# Designing a minibinder against a pentapeptide repeat protein

The target was a pentapeptide repeat-containing protein from the Terrabacteria group, possibly just one domain of it.

Target sequence: MTKKLKDKDLRATDFRGAYLIAADMRNTDLRAVNFIGADLRDTDFSGANLSTSMYLTQMQINSAKGDVKTLLPSHIQRPSHWIN

The site lay in the target's loops. It comprised Arg11 to Asp14, Arg16, Arg31, Ala32, Ser51 to Tyr55, Pro73 and His75. The binder was a helical miniprotein of 81 residues.

Starting sequence: MKLKKVKESDVKEFRELIRRLNNAEEIEDAADLLLKFDLARASGKMDDDVFNGIIKETVREIKDDKILDAFFEEVNKKIQQ

All structures and effects described here were computed and judged at the interface, not measured. Each trial made one or more replacements in the template, the best design up to that point.

## The polar contacts and the nonpolar centre

Trial 1 made D65N in helix 4, where the binder's Asp65 formed a salt bridge with the target's Arg31. The variant was predicted to bind more weakly and was set aside. Asn65 could not be placed reliably, but since asparagine resembles aspartate in size, the missing charge was the likely cause.

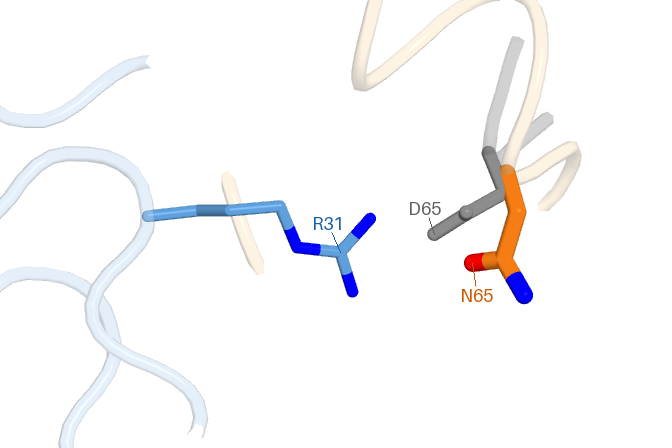
D65N beside the target's Arg31, with the old side chain in gray, the new one in orange and the target in blue. Each close-up shows one of several predicted models, with close polar atoms joined by dashes; a bond that most other predictions lack is treated as absent in the text.

Trial 2 made D38L in helix 2. The binder's Asp38 lay against the target's Tyr55 and hydrogen-bonded to it. Predicted affinity was lower, so the aspartate stayed. Leucine still touched the tyrosine but could not supply the hydrogen bond, suggesting that nonpolar contact alone was insufficient here.

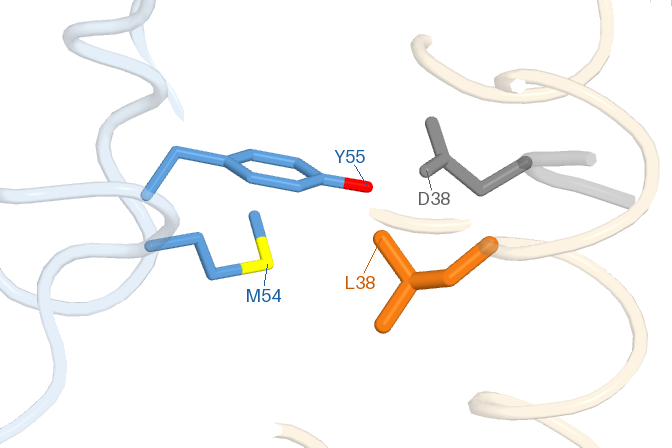
D38L with the target's Met54 and Tyr55.

Trial 3 combined N52V and F72Q. In helix 3, Asn52 hydrogen-bonded to the target's Asp14, while in helix 4, Phe72 rested on the target's Ala32, Thr52 and Met54. The pair was far inferior by the score and was dropped. The model left both new side chains uncertain. Losing either a polar partner or a broad nonpolar surface could have been responsible.

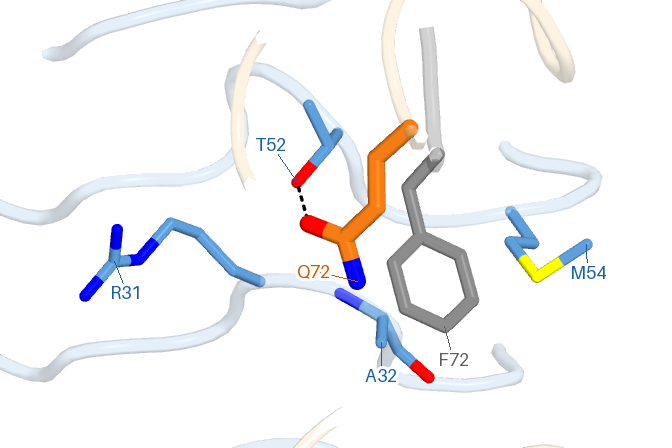
F72Q with the target's Arg31, Ala32, Thr52 and Met54.

Trial 4 made I55F in helix 3, where isoleucine sat against the target's Ala12 and Met54. This design was expected to be a weaker binder and was not kept. The ring retained those contacts and also reached the target's Ala32. Perhaps it was too bulky for the space, since touching more of the target did not help.

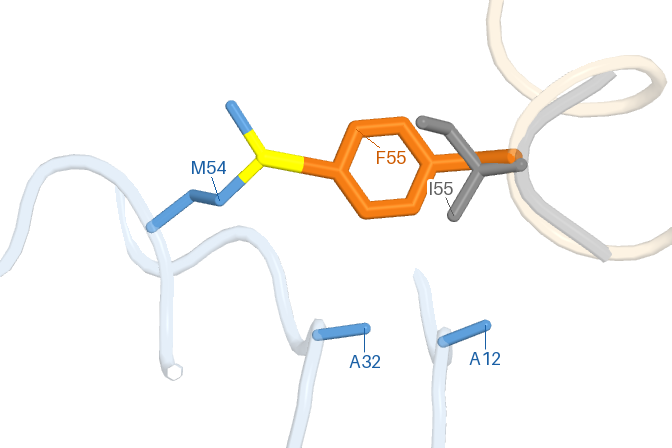
I55F with the target's Ala12, Ala32 and Met54.

Trial 5 paired V59Y in helix 3 with I79W in helix 4. Val59 touched the target's Arg11 and Ala12, and Ile79 touched its Tyr55. Together the replacements were predicted to be harmful, and the template stood. Tyr59 hydrogen-bonded to Arg11 but left Ala12, while Trp79 stayed on Tyr55. The binder's Leu35 and Asn76 gained contacts, but its Asp65 lost the salt bridge to the target's Arg31. The larger rings may have shifted the binder, though neither could be blamed individually.

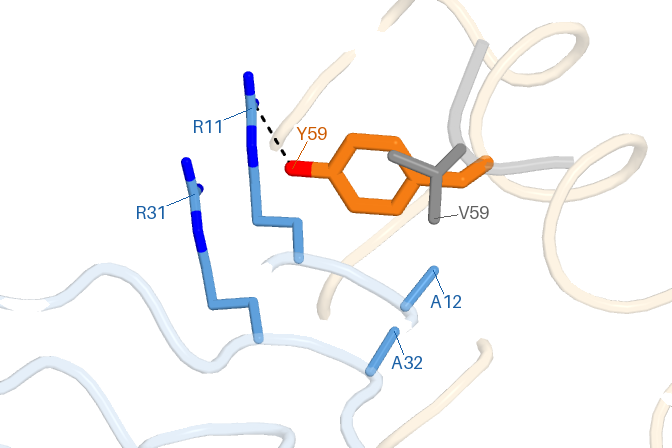
V59Y with the target's Arg11, Ala12, Arg31 and Ala32.

Trial 6 made D38Y, replacing the aspartate that hydrogen-bonded to the target's Tyr55. Predicted affinity was much lower, and the variant was discarded. No dependable position emerged for Tyr38. Alongside the leucine result, this suggested that the spot suited a short polar group.

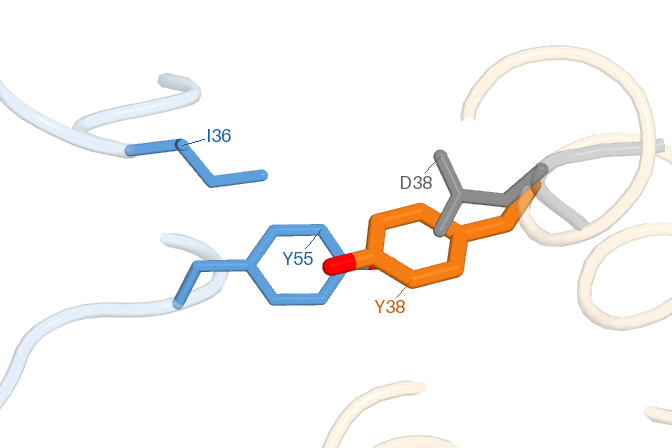
D38Y laid onto the earlier design's pose, with the target's Ile36 and Tyr55.

Trial 7 combined I55F and F72H, altering residues that met the target's Ala12 and Ala32, respectively, and shared its Met54. The design was predicted to bind far more weakly and was rejected. Neither ring was placed with confidence. Because I55F alone had cost less, the smaller, more polar histidine probably added to the penalty.

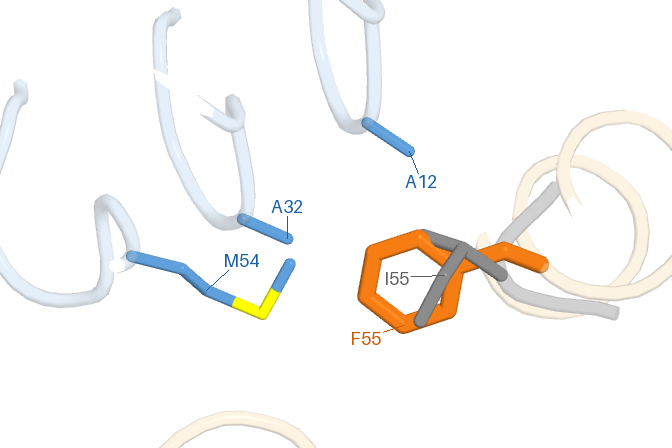
I55F with the target's Ala12, Ala32 and Met54.

## The connecting loop and the faces of the helices

Trial 8 made I62L in the loop between helices 3 and 4, where isoleucine had no lasting contact with the target. The variant was superior by the score and became the template. Leucine had no lasting contact either, so the interface did not explain the gain. Its different branching may have suited the binder's own fold.

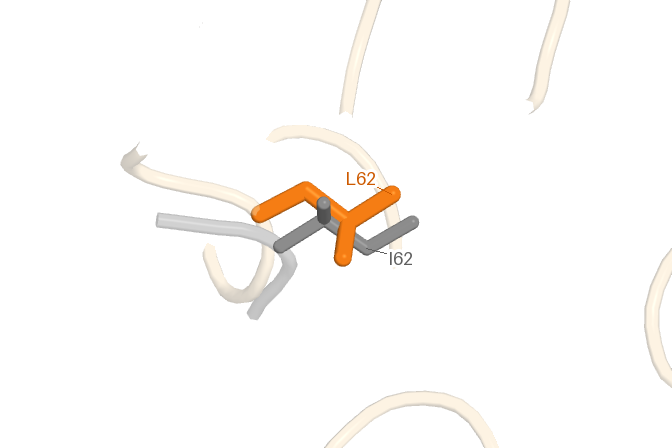
I62L, with no target residue near enough to be drawn.

Trial 9 made E73Q in helix 4, where glutamate only grazed the target's Thr52. The replacement was predicted to be harmless, but offered no advantage and was not adopted. Glutamine brushed the threonine in the same way, so the charge appeared to matter little.

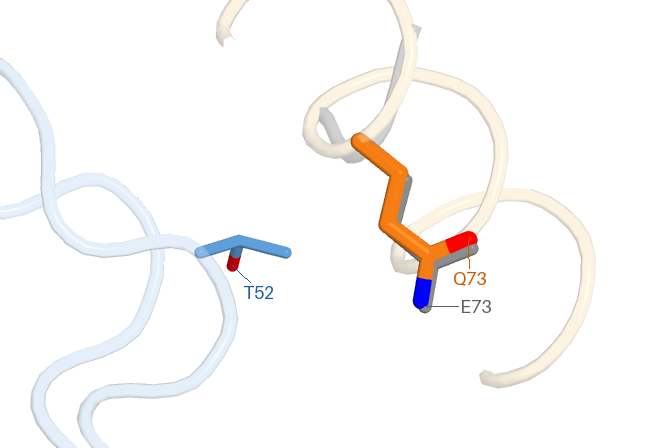
E73Q beside the target's Thr52.

Trial 10 made L68D in helix 4. The binder's Leu68 lightly touched the target's Arg11 and Arg31. The result was expected to be a much weaker binder, and leucine was retained. Despite the nearby positive charges, Asp68 formed no persistent contact with the target. Leucine may have been filling a nonpolar space that supported the helix.

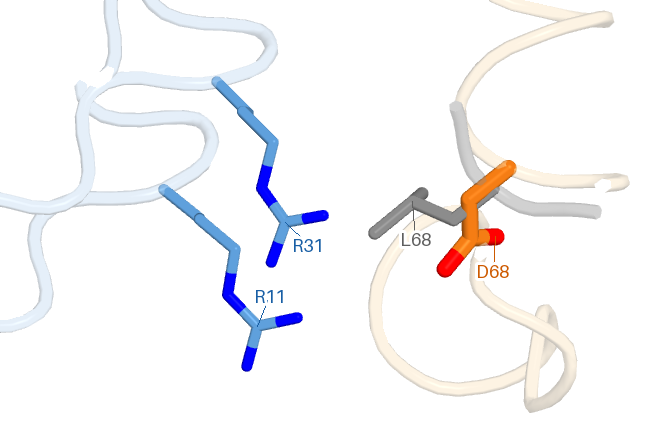
L68D with the target's Arg11 and Arg31.

Trial 11 joined D38E and N76D. Asp38 hydrogen-bonded to the target's Tyr55, and Asn76, in helix 4, to the backbone of its Ser53. The combination was predicted to be very harmful and went no further. Both new side chains had uncertain positions. Glutamate is longer than aspartate, and aspartate lacks asparagine's ability to donate a hydrogen bond, so either replacement could have spoiled a polar contact.

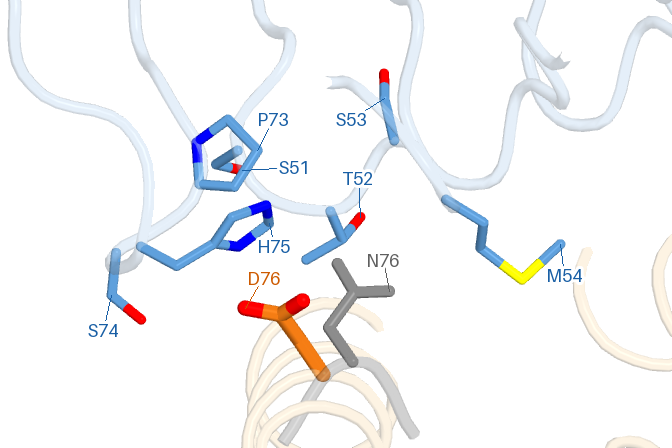
N76D with the target's Ser51 to Met54 and Pro73 to His75.

Trial 12 combined D48Q and F72Y. In helix 3, Asp48 formed a salt bridge with the target's Arg16, while Phe72 in this template lay on the target's Ala32 and Thr52. Predicted affinity was far lower, leaving the template unchanged. The model could not settle either new residue. The lost charge and the added hydroxyl on a packed ring were both plausible causes.

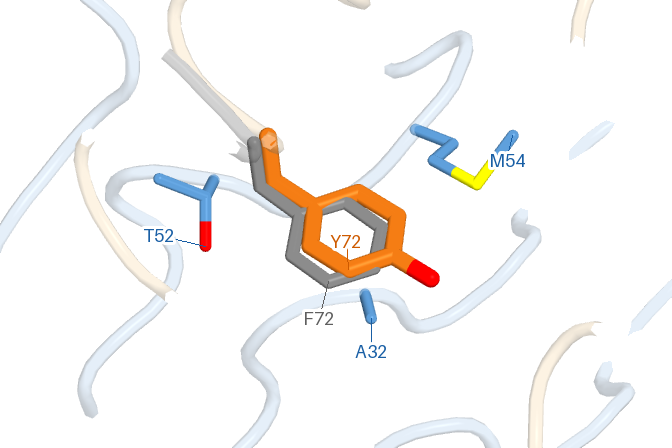
F72Y with the target's Ala32, Thr52 and Met54.

## Around the target's His75, Met54 and arginines

Trial 13 made Q80N near the end of helix 4, where glutamine leaned on the target's His75. The design was predicted to bind more tightly and became the template, carrying I62L with it. Asparagine kept the same contact. Its shorter side chain may have held the amide in a better position beside the histidine.

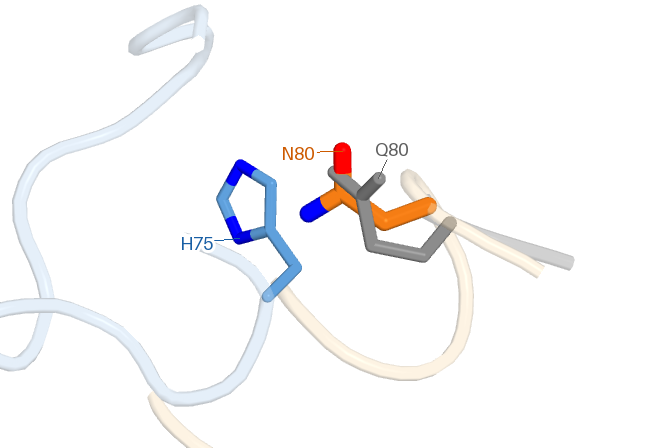
Q80N beside the target's His75.

Trial 14 paired L33I in helix 2 with F51H in helix 3. Leu33 had no regular contact with the target, and Phe51 only skimmed the target's Met54 and Tyr55. Predicted affinity was higher, and both replacements entered the template. Neither new residue held a contact with the target, but the binder's Arg41 now lay against the target's Arg16, and its Ile79 reached the target's Met54. An adjustment of the helices seemed possible, though neither replacement could be credited alone.

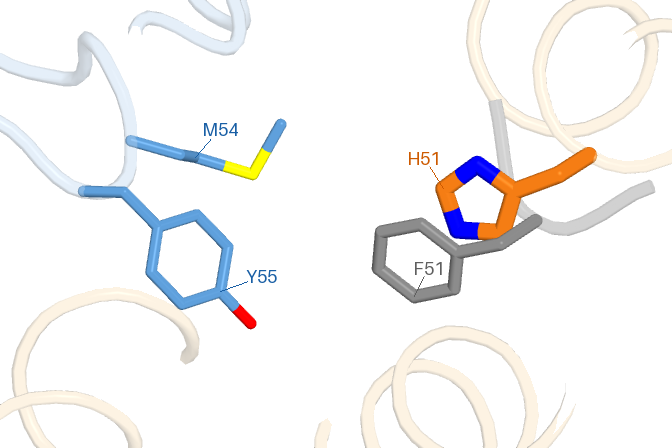
F51H with the target's Met54 and Tyr55.

Trial 15 made L68F, replacing the leucine that brushed the target's Arg11 and Arg31. The variant was far inferior by the score and was not kept. Phe68 pressed more fully against both arginines, but the binder's Phe72 lost contact with the target's Met54. Taken with L68D, this suggested that the position needed both the size and the nonpolar character of leucine.

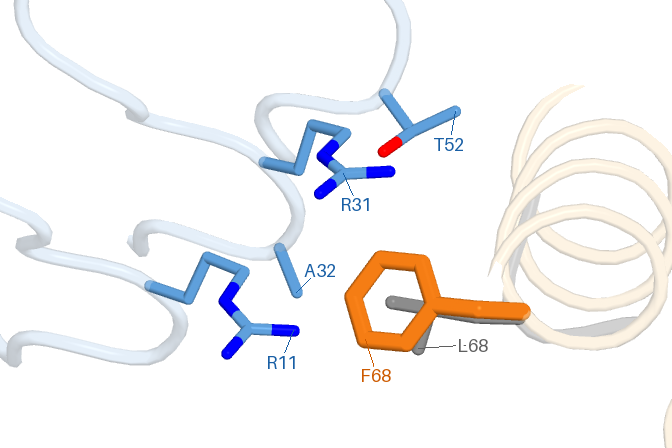
L68F with the target's Arg11, Arg31, Ala32 and Thr52.

Trial 16 made V75Y in helix 4, where valine made only slight contact with the target's Met54. The design was expected to be a weaker binder, so valine remained. Tyr75 lay on Met54 and hydrogen-bonded to the target's Tyr55, and the binder's Ile55 also met Met54. However, the binder's Phe72 and Ile79 lost that methionine, and its Arg41 left the target's Arg16. The large ring apparently displaced contacts worth more than those it added.

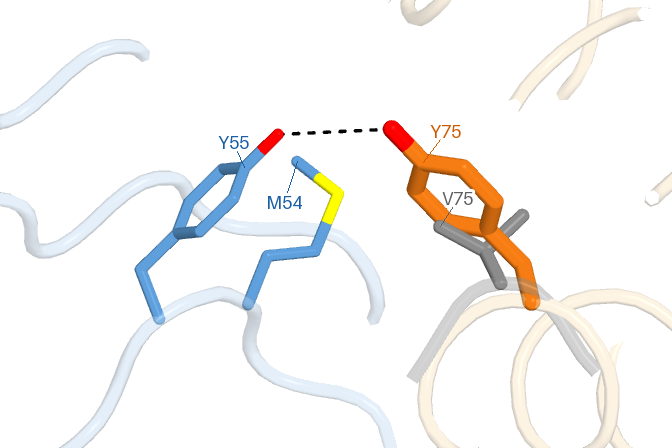
V75Y with the target's Met54 and Tyr55.

## The resulting interface

The best design came from trial 14 and carried L33I, F51H, I62L and Q80N. It was far superior to the starting design by the score, and its interface was predicted with confidence.

Final sequence: MKLKKVKESDVKEFRELIRRLNNAEEIEDAADILLKFDLARASGKMDDDVHNGIIKETVRELKDDKILDAFFEEVNKKINQ

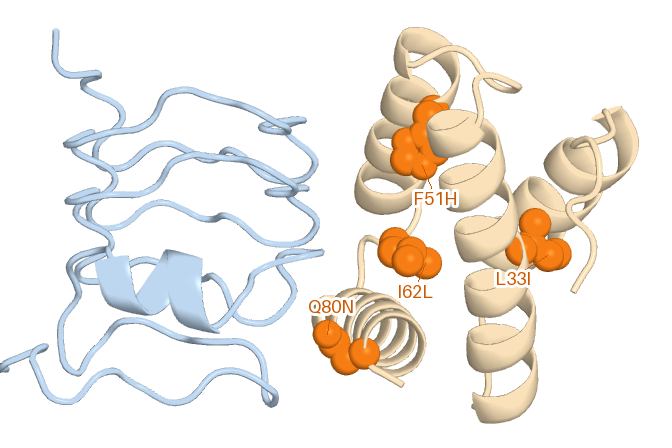
The final complex, with the target in pale blue, the binder in pale orange and the side chains that differ from the start as orange spheres.

The predictions favored a closely fitted nonpolar centre. The binder's Ile55 and Val59 covered the target's Ala12, its Phe72 spanned Ala32, Thr52 and Met54, and its Ile79 met Met54 and Tyr55. Every variant lacking Phe72 fared much worse, although each also carried another replacement.

Around that centre, the models favored short polar side chains. The binder's Asp65 and Asp69 formed salt bridges with the target's Arg31. Its Asp38, Asn52 and Asn80 hydrogen-bonded to the target's Tyr55, Asp14 and His75, respectively, while its Lys56 and Asn76 bonded to the target's backbone at Ala12 and Ser53.

The predictions argued against neutralizing the binder's Asp65, giving up its Asp38 or Leu68, or introducing large rings at positions 55 and 75. They favored preserving the existing fit and making modest replacements at the edge of the interface or away from it.